The target is a Dabb family protein from Cytophagales. Its binding site spans an N-terminal helix rich in basic and hydrophobic residues and a helical patch nearer the C-terminus.

Target sequence: MKSRRKFLNRLILALPLSYLPFVGTAQLKAKSRMIHQVFFWLNDDTSFEEFKAATKKLGSIGSVKEFKMGTPAPTEARDVVDSSYDLALNMVFDSLEDQNAYQVDPIHLKFIEQHADKWKEVKVYDFVLE

The starting design is a 77-residue minibinder with three helices: QLSPAEQAALAALQEHLAKLRKSGINISEEEYLKIFAYFYENPEEEVEEDEDLSDEQFARRVKKAMERAERVIKARQ

Folding the sequences together gives this model.
Amino acid sequence: MKSRRKFLNRLILALPLSYLPFVGTAQLKAKSRMIHQVFFWLNDDTSFEEFKAATKKLGSIGSVKEFKMGTPAPTEARDVVDSSYDLALNMVFDSLEDQNAYQVDPIHLKFIEQHADKWKEVKVYDFVLE
Amino acid sequence: QLSPAEQAALAALQEHLAKLRKSGINISEEEYLKIFAYFYENPEEEVEEDEDLSDEQFARRVKKAMERAERVIKARQ
């Protein structure tokens, strides 16, 4: 009997060393907090309340320092204001490494697999806090 | 040591990552493998224990995980 669970563990050992992450030089820089903003445009047949409830679970991911959700604010219309999205997320990470961990977190992967067919457009703005 | 089926799977993963990158997707090998591993460990259908898979069942599981990984990777872009 062979253990196929070892396949995943052996996968790392069988790859060339050039494929291993190099962390030494990246850690010479000071950590920079960043904001990860996501704006969803949903398909017409998507339940907003169900999508919002599913999206809220992303806030439980351990590398997310702060998680807020919102909808377009009822401010006066101006040409520079894009109020056409359905749902906005604002996430705070303490570092790029924490954002990278979020991106491959099982909760995030499950969310994308289960719900990516429910939006017609998504836009992301990542910026470093000064 | 990897079996012939595992060696073929490794080659398929390397080729798949290369194809994704050639299409313009910016993803590290570490990210790709973590996403693949998630889907490999969480198949859509009830399957036998990983260690009891035939070579054909193993190859099919690898292929399905790669397909699911590709869809998720593209949706993240």
């Amino acid at each position: 009997m062979k253990s196929r669970r070892k396949f995943l563990n052996r996968l790392i050992l069988a790859l060339p060393l050039s494929y291993l992450p190099f962390v030494g030089t990246a850690q010479l820089k000071a950590k920079s907090r960043m904001i990860h903003q996501v704006f969803f445009w949903l398909n017409d047949d998507t339940s907003f309340e169900e999508f919002k409830a599913a999206t809220k679970k992303l806030g439980s991911i351990g590398s997310v320092k702060e998680f807020k959700m919102g909808t377009p604010a009822p401010t006066e219309a101006r040409d520079v204001v894009d109020s056409s999205y359905d749902l906005a997320l604002n996430m705070v990470f303490d570092s790029l490494e924490d954002q990278n961990a979020y991106q491959v977190d099982p909760i995030h992967l499950k969310f994308i697999e289960q719900h990516a067919d429910k939006w017609k457009e998504v836009k992301v703005y990542d910026f470093v806090l000064e | 040591q990897l079996s012939p089926a595992e060696q073929a799977a490794l080659a398929a993963l390397q080729e798949h990552l290369a194809k994704l990158r050639k299409s313009g997707i910016n993803i590290s090998e570490e990210e790709y493998l973590k996403i693949f591993a998630y889907f490999y460990e969480n198949p859509e259908e009830e399957v036998e224990e990983d260690e009891d898979l035939s070579d054909e069942q193993f190859a099919r599981r690898v292929k399905k995980a790669m397909e699911r990984a590709e869809r998720v990777i593209k949706a993240r872009q």

All structures, and all judgments of stronger, weaker or unchanged binding, are computed rather than measured. Each trial mutates the best design so far, the incumbent, and only improvements are carried forward.

Trial 1, F58Y, leaves predicted binding about the same. In binder helix 3, either ring rests against target Arg4 and Phe7, so the added hydroxyl appears to contribute little.

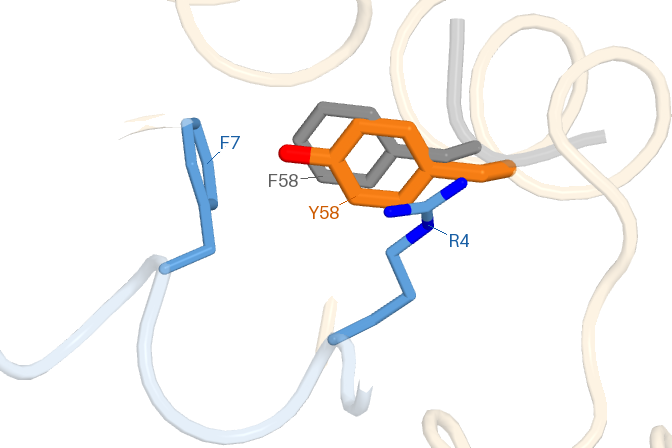
F58Y beside target Arg4 and Phe7, with the old side chain gray, the new one orange and target residues blue. Throughout, dashed lines are the polar contacts of just the one model drawn; a bond that most other predictions lack is treated as absent in the text.

In trial 2, E30F+D52Y+R68N, predicted binding is much weaker. Beforehand, binder Glu30 has no stable partner, Asp52 grazes target Met1 and Lys2, and binder Arg68 forms a salt bridge with target Glu113. Losing that charge pair may matter, but the mutant cannot be placed reliably, so its contacts are unknown.

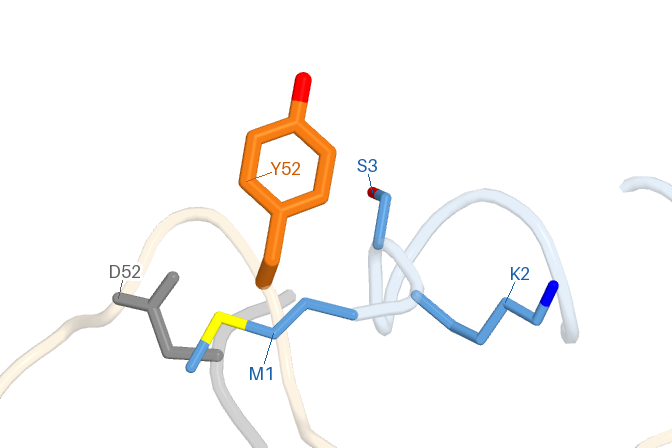
D52Y near target Met1, Lys2 and Ser3.

Trial 3, Q1R+D50E+Q77I, has a positive predicted effect and becomes the incumbent. Binder Gln77 has no lasting contact, whereas Ile77 nestles among target Phe40, Trp119 and Val122, its backbone hydrogen bonding to His36 and Gln103. Binder Arg1 and Glu50 make backbone-mediated hydrogen bonds with target Arg10 and Phe7, respectively. Filling a hydrophobic pocket plausibly helps, though no mutation is isolated.

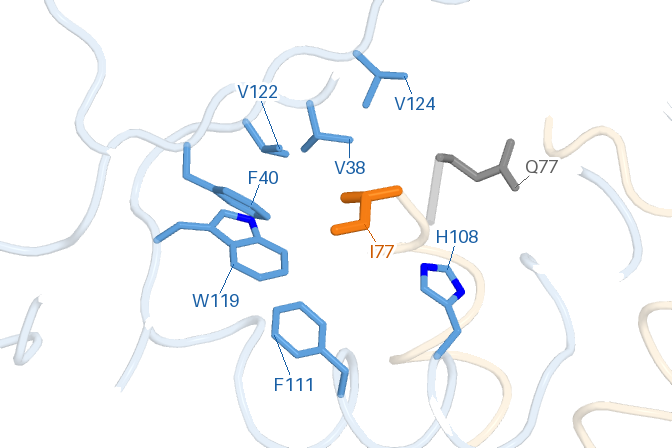
Q77I among target Phe40, Trp119 and Val122, with the old binder laid onto the new pose.

Trial 4, L10V+F36Y+F39I, has a large negative predicted effect. Binder Val10 keeps target Leu15 but loses Leu11, binder Tyr36 keeps target Leu8 but loses Phe7, and binder Ile39 scarcely reaches target Glu113. Smaller or more polar side chains seem to loosen the packing of helices 1 and 2.

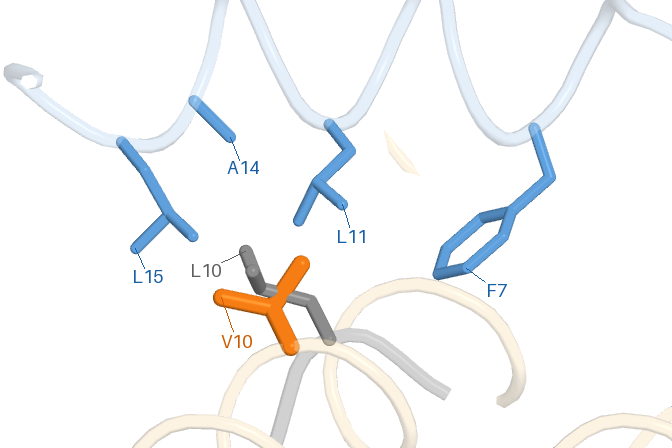
L10V near target Leu11 and Leu15.

With I77V in trial 5, predicted binding is essentially unchanged, and Ile77 stays. Valine still meets target Phe40, Trp119 and Val122 and adds Val38, suggesting that the pocket accepts either branched aliphatic residue.

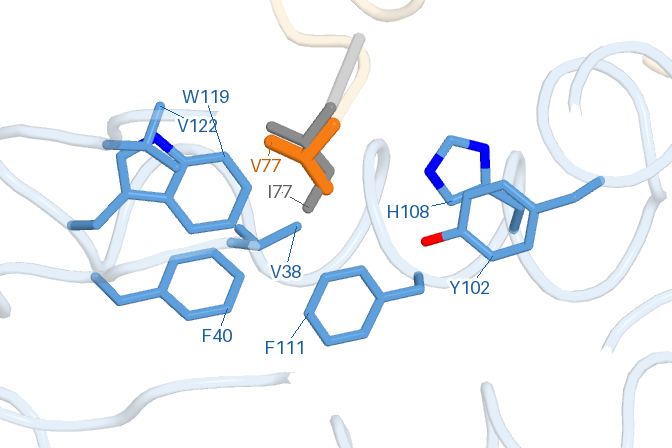
I77V among target Val38, Phe40, Trp119 and Val122.

Trial 6, E31W+L33V+A37H, makes predicted binding much weaker. All three helix 2 positions keep their partners, while the tryptophan adds target Asn100 and Gln103 and the valine adds target Leu11. Elsewhere, binder Leu10, Ile35 and Val72 lose hydrophobic contacts, so the bulkier residues may disturb how the helices sit.

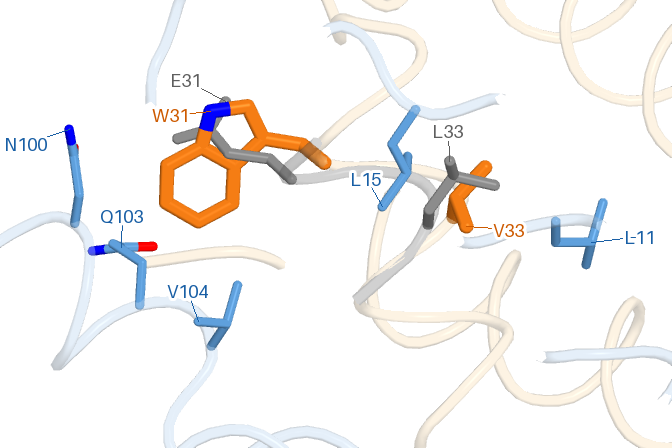
E31W+L33V with target Leu11, Leu15, Asn100, Gln103 and Val104.

For trial 7, S3N+L10N+I77V, the predicted effect is neutral. Binder position 3 remains peripheral, Asn10 retains target Leu11 but not Leu15, and binder Val77 again occupies the pocket. Leucine at binder position 10 thus appears dispensable here.

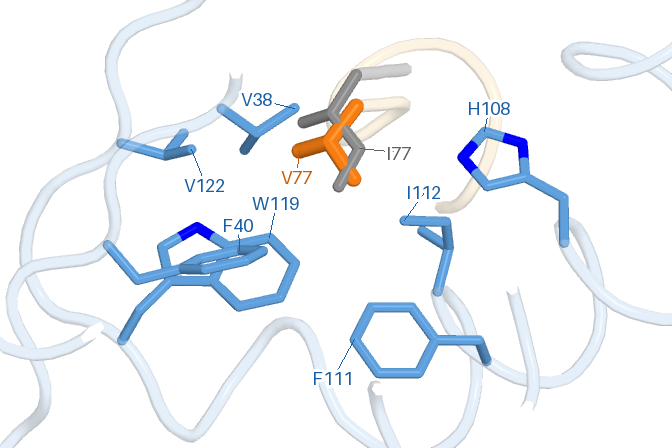
I77V with target Phe40, His108, Ile112 and Trp119.

Trial 8, R1P+Y38F+E50L, gives stronger predicted binding, and all three mutations are kept. In helix 2, Phe38 meets target Pro106 and Leu109 as tyrosine does. In the binder's loop, Leu50 lies against target Arg5 instead of Lys6 and Phe7, while binder Pro1 gives up the hydrogen bond to target Arg10. Shedding a hydroxyl beside nonpolar residues may help, as may new contact between binder Phe36 and target Leu11, but the contributions cannot be separated.

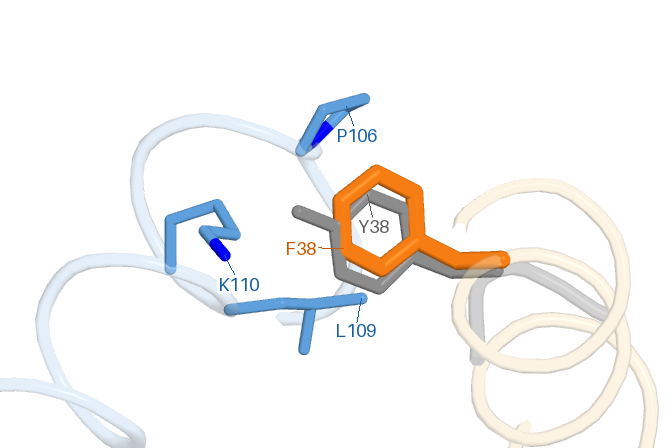
Y38F beside target Pro106, Leu109 and Lys110.

In trial 9, L13M+E29L+Y40F, the predicted effect is negative. Binder Met13 loses target Phe7, and binder Leu29 only skims target Leu15. Without its hydroxyl, binder residue 40 no longer hydrogen bonds to the backbone of target Arg4, and it also leaves Leu8. Any of these losses could contribute.

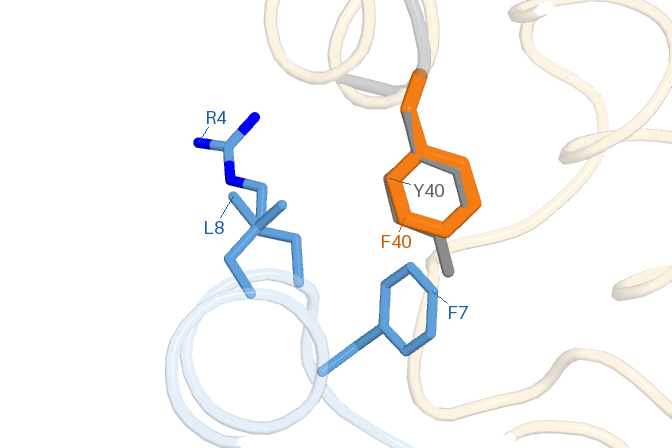
Y40F near target Arg4, Phe7 and Leu8.

Trial 10, P1N, makes no clear difference to predicted binding. The binder's N-terminus regains a backbone hydrogen bond to target Arg10, while binder Leu53 loses touch with target Arg4.

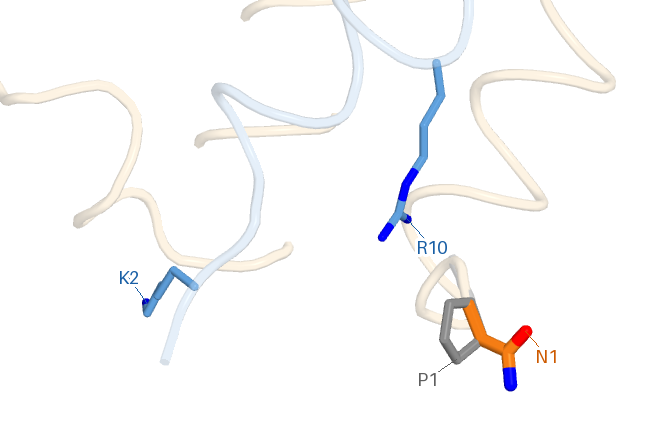
P1N near target Lys2 and Arg10.

After P1W+E41M+F58Y in trial 11, predicted binding is weaker. Binder Trp1 hardly engages, and Met41 reaches beyond target Leu8 to Arg4 and Arg5, while binder Tyr58 and Leu53 lose target Arg4. F58Y alone is neutral on the starting design, so removing an acid near the target's arginines is one possible cause.

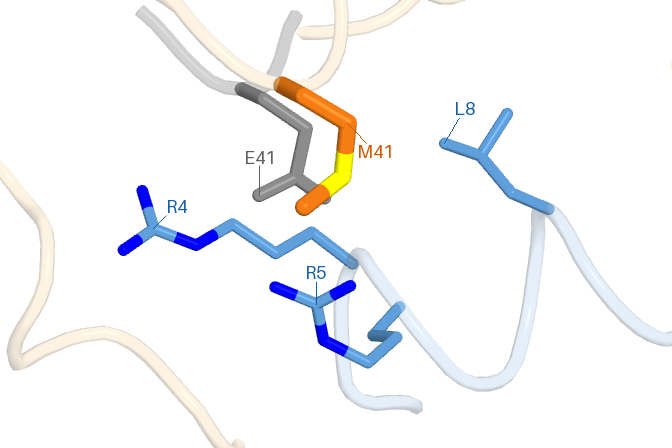
E41M beside target Arg4, Arg5 and Leu8.

Trial 12, L2V, has a neutral predicted effect. Both residues lean on target Arg10 from the binder's N-terminal loop, where the shorter side chain apparently suffices.

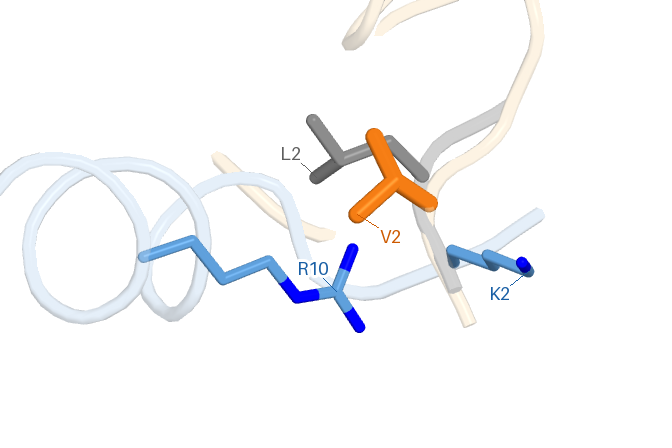
L2V near target Lys2 and Arg10.

Trial 13, P1D+L13M+R68E, yields far weaker predicted binding. Binder Asp1 makes a backbone hydrogen bond to target Lys2, and binder Met13 retains target Phe7 and Leu11. In helix 3, Glu68 forfeits the salt bridge to target Glu113. This charge reversal is the likeliest cause, although it is not tested alone.

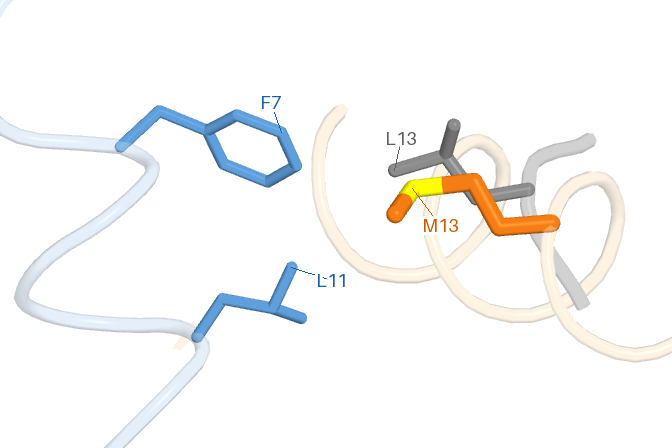
L13M beside target Phe7 and Leu11.

With Y40I in trial 14, predicted binding holds roughly steady. Isoleucine loses the hydrogen bond to target Arg4 and most of tyrosine's packing, while binder Leu2 and Glu6 gain contacts. The loss of that bond alone therefore seems insufficient to explain trial 9.

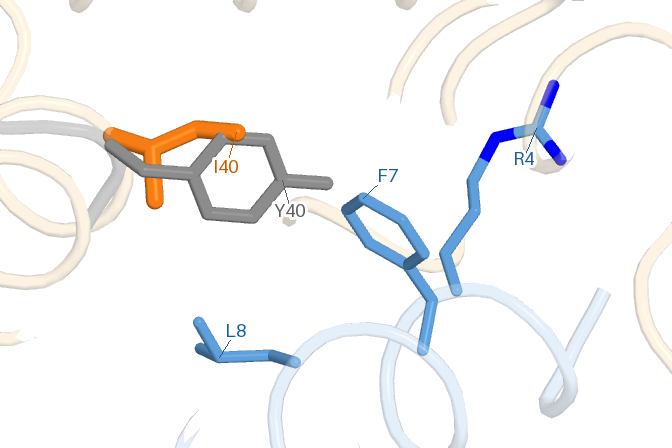
Y40I near target Arg4, Phe7 and Leu8.

Trial 15, E31N, makes predicted binding stronger and becomes the incumbent. In helix 2, Asn31 preserves the contact with target Val104 and adds a hydrogen bond to Asn100. A compact, neutral amide appears to suit this spot better than the longer, charged glutamate.

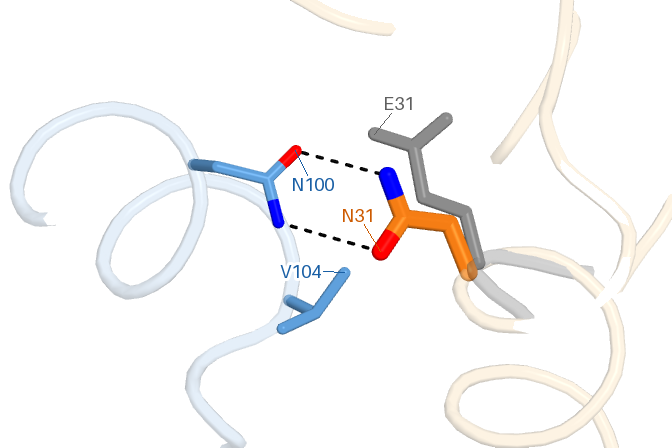
E31N beside target Asn100 and Val104.

For trial 16, E30D+F38L+D52T, the predicted effect is negative. Binder Glu30 hydrogen bonds to target Tyr19, which the shorter aspartate hardly reaches. Binder Leu38 still meets target Pro106 and Leu109, and binder Thr52 loses only a marginal contact. The lost bond or the lost aromatic surface could be responsible.

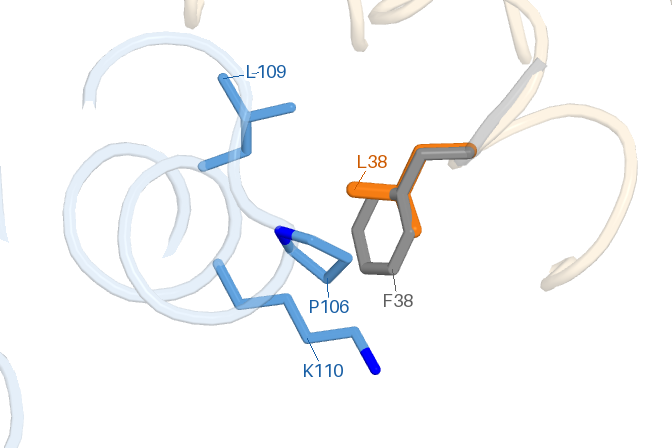
F38L beside target Pro106, Leu109 and Lys110.

Trial 17, Y40H, leaves predicted binding much as it is. Histidine drops the hydrogen bond to target Arg4 and only brushes Phe7 and Leu8. Binder Glu49 gains a salt bridge to target Arg5, perhaps offsetting the one lost between binder Glu6 and target Arg4.

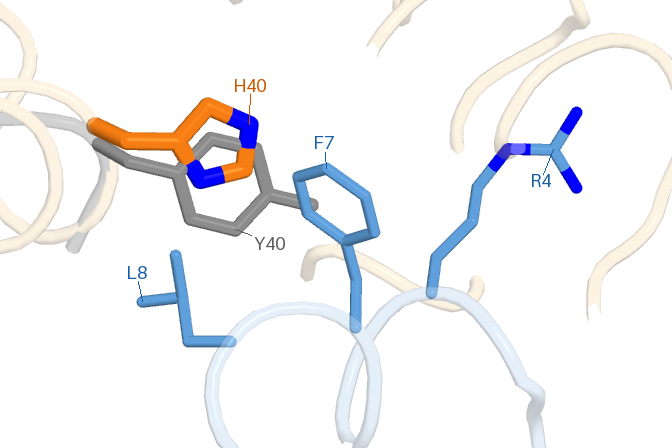
Y40H near target Arg4, Phe7 and Leu8.

The best design overall comes from trial 15 and carries Q1P+E31N+Y38F+E50L+Q77I relative to the start. Its predicted binding is far stronger, and its interface is modelled with confidence.

Final sequence: PLSPAEQAALAALQEHLAKLRKSGINISEENYLKIFAFFYENPEEEVEELEDLSDEQFARRVKKAMERAERVIKARI

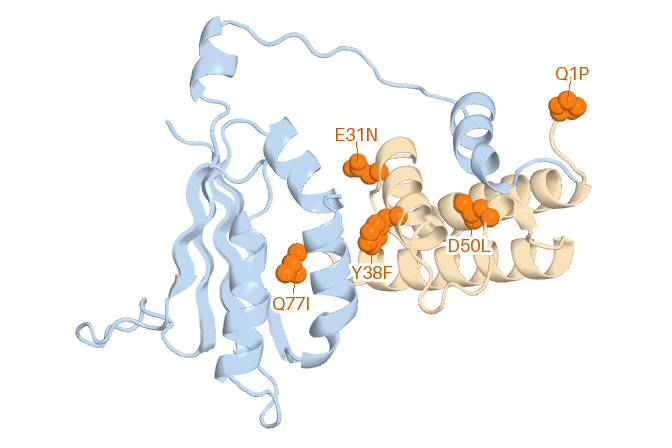
The final complex, with the target pale blue, the binder pale orange and side chains that differ from the start as orange spheres.

The predictions favor a binder that covers both helical patches with hydrophobic side chains. Binder Leu13, Leu33, Phe36 and Phe58 cover the surface formed by target Phe7, Leu11 and Leu15, while binder Ile35, Phe38 and Val72 gather around target Leu109. Isoleucine or valine at binder position 77 extends the interface to target Phe40, Trp119 and Val122.

Among polar contacts, the predictions most clearly favor binder Asn31 opposite target Asn100. Combined mutations also support keeping binder Arg68 opposite target Glu113 and binder Glu30 opposite target Tyr19, and the binder's acidic Glu6, Glu51 and Asp55 pair with the target's N-terminal arginines. Binder positions 1, 2, 40 and 58 tolerate some substitution. The changes to avoid, each seen only in combination, are removing the positive charge at 68, replacing the phenylalanines at 36, 38 and 39 with smaller or more polar residues, and adding bulk at 31 and 37.